# Designing a nanobody against IGFBP-5

The target is the thyroglobulin type-1 domain of human insulin-like growth factor-binding protein 5 (IGFBP-5).

Target sequence: QGPCRRHMEASLQELKASPRMVPRAVYLPNCDRKGFYKRKQCKPSRGRKRGICWCVDKYGMKLPGMEYVDGDFQC

Starting nanobody, numbered sequentially along the chain: EVQLVESGGGVVQPGGSLRLSCAASGFTFSIYTMYWYRQAAGIERELIARIFPGGSTEYVDSVKGRFTISRDNSENTMYLQMNSLRAEDTGLYYCAAGRMRIYEPPIETYWGQGTLVTVSS

All structures and binding outcomes here are predicted rather than measured.

## Design 1: Ala97Met + Pro105Lys + Ile107Glu

Problem: Determine whether predicted binding rises after Ala97Met + Pro105Lys + Ile107Glu, with the starting nanobody as the reference.

Solution: No, it falls. In the binder's CDR3 loop, Pro105 rests against target Lys43 and Trp54, while Ala97 and Ile107 graze target Met61 and Lys62, respectively. The variant has no reliable docked structure. A lysine beside target Lys43 may be repelled, but no single swap can be blamed.

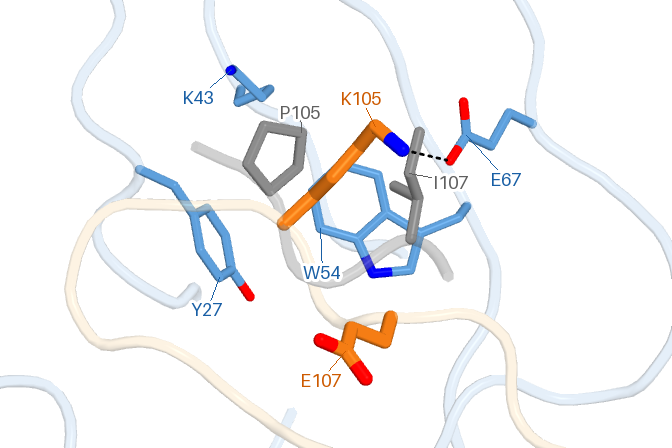
Pro105Lys + Ile107Glu near target Tyr27, Lys43, Trp54 and Glu67, with old side chains gray, new ones orange and target residues blue. These views use one predicted model apiece and draw its polar contacts as dashes; the text follows the consensus of the predictions, so the two can differ.

## Design 2: Arg101Tyr

Problem: In what direction, if any, would Arg101Tyr move predicted binding?

Solution: Upward, and this design becomes the reference. In CDR3, Arg101 only brushes target Tyr27, whereas Tyr101 hydrogen-bonds through its backbone to target His7. Binder Ile102 gains contact with target Ala10, and binder Tyr103 with target Glu14 and Arg24. Removing a positive charge may help the loop settle on this basic target.

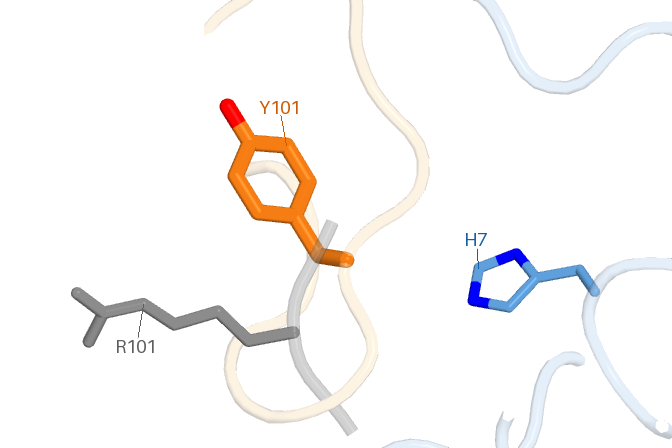
Arg101Tyr beside target His7.

## Design 3: Met100Glu + Ile102Pro + Pro106Ile

Problem: Met100Glu + Ile102Pro + Pro106Ile would impair recognition of the target. True?

Solution: True, predicted recognition is impaired, so the reference stands. Binder Ile102 lies against target helix residues Ala10, Ser11 and Glu14 and shares a backbone hydrogen bond with target Tyr27. Proline, which lacks a backbone NH, keeps only the Glu14 contact. Binder position 106 lets go of target Trp54. New hydrogen bonds from binder Glu100 to target His7 and Tyr37 apparently cannot compensate.

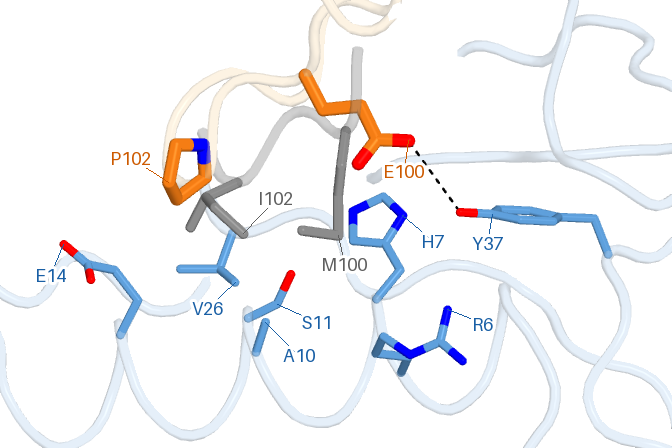
Met100Glu + Ile102Pro with target His7, Ala10, Ser11, Glu14 and Tyr37.

## Design 4: Tyr101Thr

Problem: What is your best estimate: does Tyr101Thr strengthen, weaken or preserve binding?

Solution: It preserves binding, by this prediction, and the reference keeps Tyr101. Threonine makes the same backbone hydrogen bond to target His7, suggesting that the earlier gain does not require an aromatic ring.

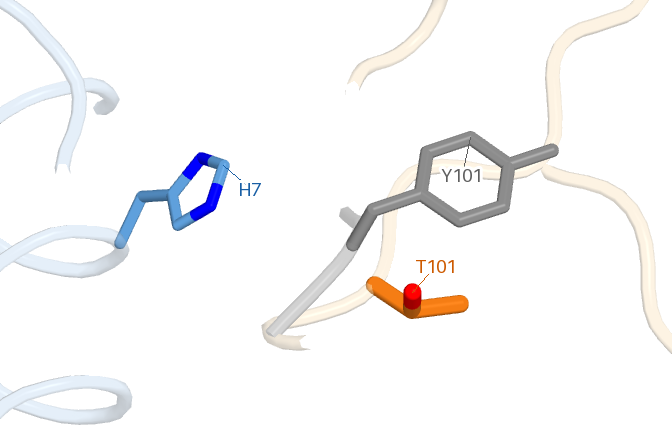
Tyr101Thr beside target His7.

## Design 5: Ile102Ala

Problem: Sort Ile102Ala into one of three bins: stronger binder, weaker binder or no change.

Solution: Weaker binder, as modelled, so the swap is dropped. Alanine gives up isoleucine's contacts with the target helix and merely skims target Tyr27. The binder shifts, and its Tyr101 loses the bond to target His7. A methyl group is probably too small to brace this loop.

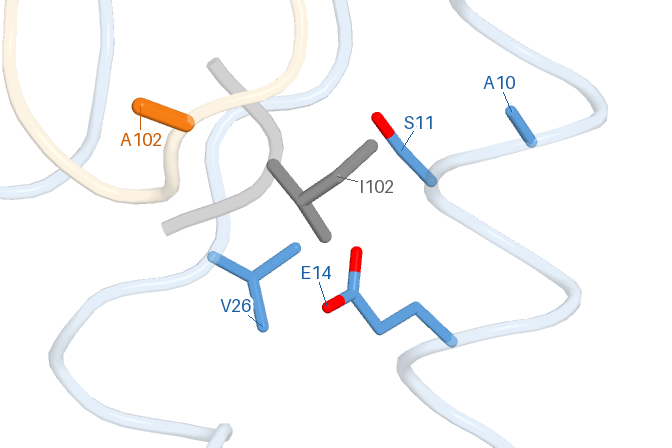
Ile102Ala with target Ala10, Ser11, Glu14 and Val26.

## Design 6: Thr109Trp

Problem: Determine whether predicted binding rises after Thr109Trp.

Solution: No, it falls sharply, and Thr109 stays. This CDR3 threonine sits against target Met61 and hydrogen-bonds to the backbone of target Lys62. With tryptophan, no convincing complex emerges. The bulky ring probably cannot fit where a small polar side chain does.

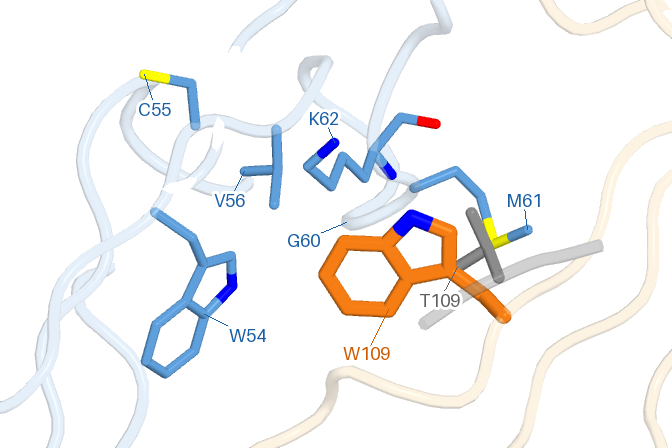
Thr109Trp with target Trp54, Gly60, Met61 and Lys62.

## Design 7: Tyr35Val + Tyr103Asn + Pro105Leu

Problem: In what direction, if any, would Tyr35Val + Tyr103Asn + Pro105Leu move predicted binding?

Solution: Downward, so none is kept. Val35, in the binder's CDR1, still touches target Met61. Binder Asn103 hydrogen-bonds to target Ser11 and Glu14 but lacks tyrosine's packing against target Arg24 and Val26. Binder Leu105 holds target Lys43 and Trp54 but loses Tyr27. The binder also moves, breaking the backbone bond between its Ile102 and target Tyr27, which may contribute to the decline.

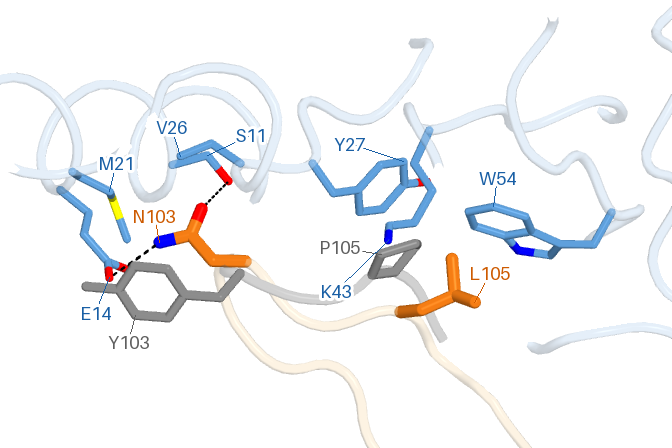
Tyr103Asn + Pro105Leu with target Ser11, Glu14, Tyr27, Lys43 and Trp54.

## Design 8: Tyr103Gly

Problem: Can you estimate whether Tyr103Gly strengthens, weakens or preserves binding?

Solution: It weakens predicted binding, and the reference is unchanged. The ring's contacts with target Glu14, Arg24 and Val26 disappear. Glycine forms backbone hydrogen bonds to target Ser11 and Tyr27, but binder Tyr101, Ile102 and Thr109 lose their bonds to target His7, Tyr27 and Lys62, respectively. In this loop, that seems a poor exchange.

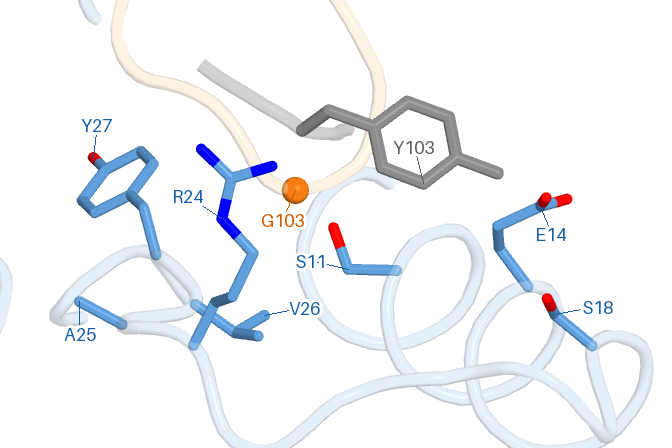
Tyr103Gly with target Ser11, Glu14, Arg24, Val26 and Tyr27.

## Design 9: Ile102Glu

Problem: Ile102Glu would impair recognition of the target. True?

Solution: True, recognition is predicted to suffer, and the swap is discarded. The variant cannot be placed with confidence. Binder Ile102 lies against target Ala10 and Glu14, so glutamate plausibly replaces nonpolar packing with repulsion between acids.

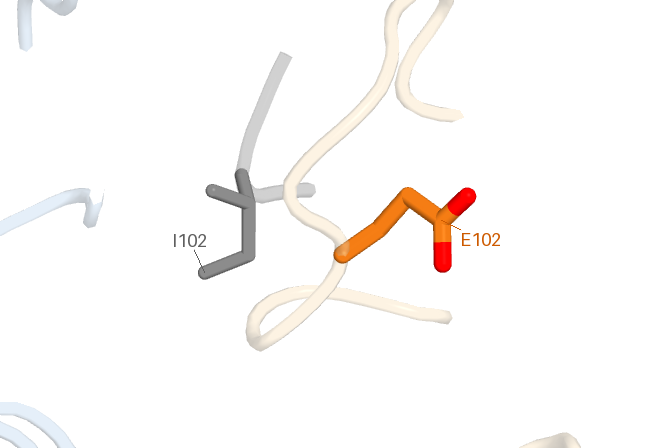
Ile102Glu, with the old binder overlaid on the new pose and no target residue drawn.

## Design 10: Ile102Pro + Tyr103Gly + Pro106Ile

Problem: By your best estimate, does Ile102Pro + Tyr103Gly + Pro106Ile strengthen, weaken or preserve binding?

Solution: It greatly strengthens predicted binding, and all three swaps join Tyr101 in the reference. Binder Pro102 meets target Ala10, binder Gly103 makes backbone bonds to target Ser11 and Tyr27, and binder position 106 trades target Trp54 for Gly60. The backbone bond to target His7 passes from binder Tyr101 to Glu104.

Each swap has already appeared in a losing design, so context matters. Perhaps flexible glycine supplies the Tyr27 bond that proline gives up, while rigid proline steadies the rearranged loop. The individual contributions remain unresolved.

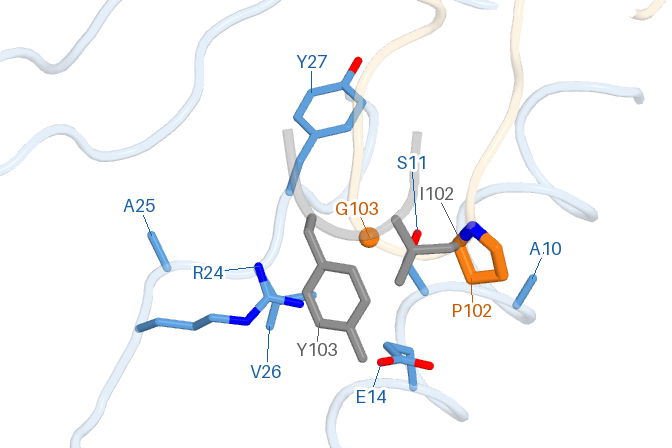
Ile102Pro + Tyr103Gly with target Ala10, Ser11, Glu14 and Tyr27.

## Design 11: Tyr35Met + Arg50Tyr + Pro105Gln

Problem: Sort Tyr35Met + Arg50Tyr + Pro105Gln into a bin: stronger binder, weaker binder or no change.

Solution: A much weaker binder in the prediction, so the reference holds. Arg50, in the binder's CDR2, sits near the like charge of target Arg6, yet this variant without it has no dependable binding mode. Polar glutamine may spoil the packing of binder Pro105 against target Tyr27 and Trp54, though either other swap could be responsible.

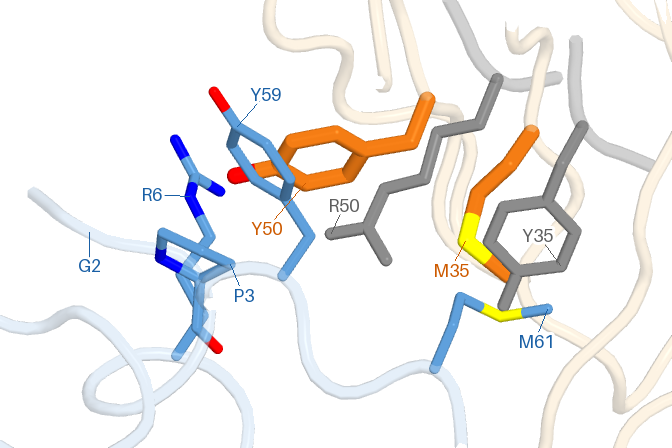
Tyr35Met + Arg50Tyr with target Arg6, Tyr59 and Met61.

## Design 12: Tyr35Leu + Glu104Tyr + Pro105Leu

Problem: Determine whether predicted binding rises after Tyr35Leu + Glu104Tyr + Pro105Leu.

Solution: No, it falls steeply, and the design is set aside. In the reference, binder Glu104 forms a salt bridge with target Arg24, which tyrosine cannot reproduce, and Pro105 may help fix the loop's shape. Either loss could matter, but there is no trustworthy complex to inspect.

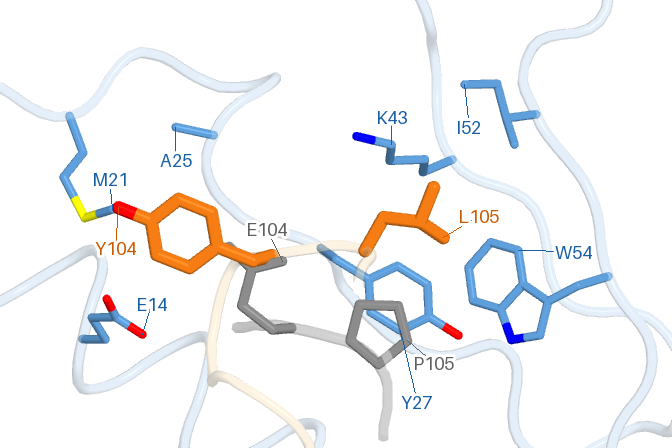
Glu104Tyr + Pro105Leu, with the old binder overlaid on the new pose, near target Glu14, Tyr27, Lys43 and Trp54.

## Design 13: Tyr35Trp + Pro102Asn + Gly103Leu

Problem: Which way, if any, would Tyr35Trp + Pro102Asn + Gly103Leu move predicted binding?

Solution: Downward, leaving the reference in place. Binder Trp35 retains target Met61, binder Asn102 hydrogen-bonds to target His7, Ser11 and Glu14, and binder Leu103 reaches a patch including target Leu15, Met21 and Val26. However, binder Glu104 loses its bond to target His7, and binder Ile106 and Thr109 come away from target Gly60 and Met61. Local gains may come at the expense of the remaining loop.

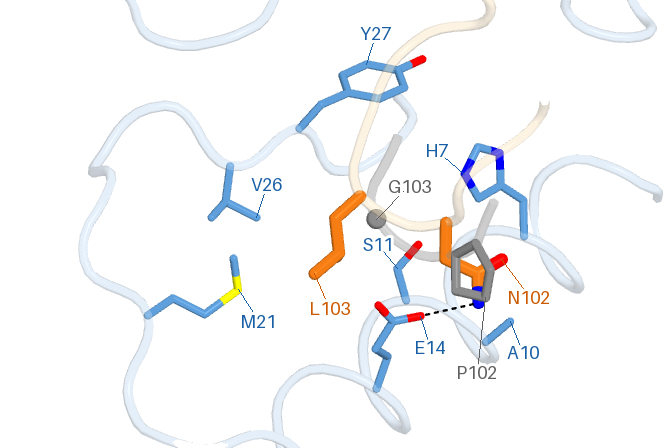
Pro102Asn + Gly103Leu with target His7, Ser11, Glu14, Met21 and Tyr27.

## Design 14: Tyr35Leu

Problem: Tyr35Leu would impair recognition of the target. True?

Solution: Not true; predicted recognition improves, making this the reference. Like tyrosine, leucine lies against target Met61. Binder Arg50, Pro105 and Ile106 gain contacts with target Tyr59, Lys43 and Trp54, respectively, while the framework releases target Leu63. The smaller nonpolar side chain may let the binder seat better. This also suggests that the decline in design 12 involves its other swaps.

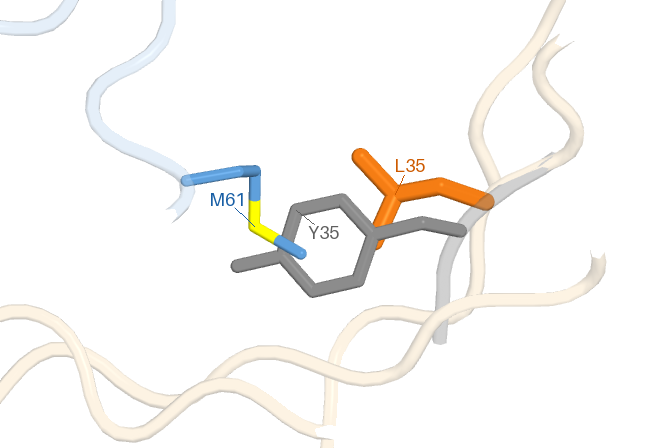
Tyr35Leu beside target Met61.

## What this target wants from a binder

The best design is design 14, carrying Tyr35Leu + Arg101Tyr + Ile102Pro + Tyr103Gly + Pro106Ile. Its modelled interface is confident, and its predicted binding is far better than that of the start.

Final sequence: EVQLVESGGGVVQPGGSLRLSCAASGFTFSIYTMLWYRQAAGIERELIARIFPGGSTEYVDSVKGRFTISRDNSENTMYLQMNSLRAEDTGLYYCAAGRMYPGEPIIETYWGQGTLVTVSS

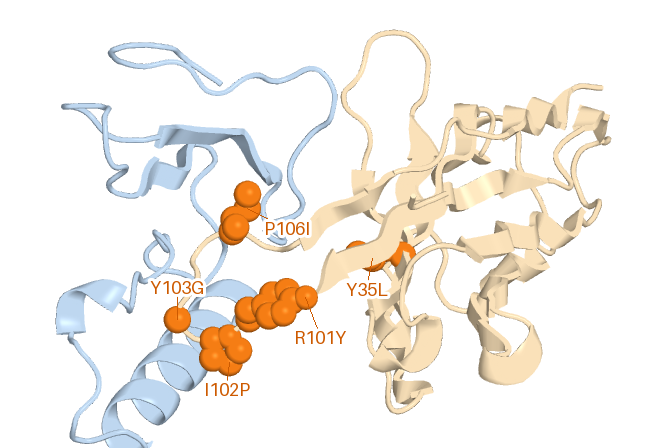
The whole final complex, with the target pale blue, the binder pale orange and side chains that differ from the start as orange spheres.

The predictions favor a CDR3 that bonds through its backbone to target His7, Ser11 and Tyr27. Binder Pro102, Gly103 and Glu104 form this stretch, with Pro105 and Ile106 offering nonpolar surfaces to target Trp54. At binder position 101, tyrosine and threonine perform alike in the loop where they are compared.

Around target Met61, they favor nonpolar leucine at binder position 35 and small, hydrogen-bonding threonine at 109. Framework Tyr37, Leu47 and Trp111, never varied here, meet target Asp57, Tyr59 and Pro64, respectively.

They disfavor tryptophan at binder position 109, alanine or glutamate at 102, and Gly103 without its companion swaps. Every design replacing binder Pro105 also fares worse, although none changes it alone.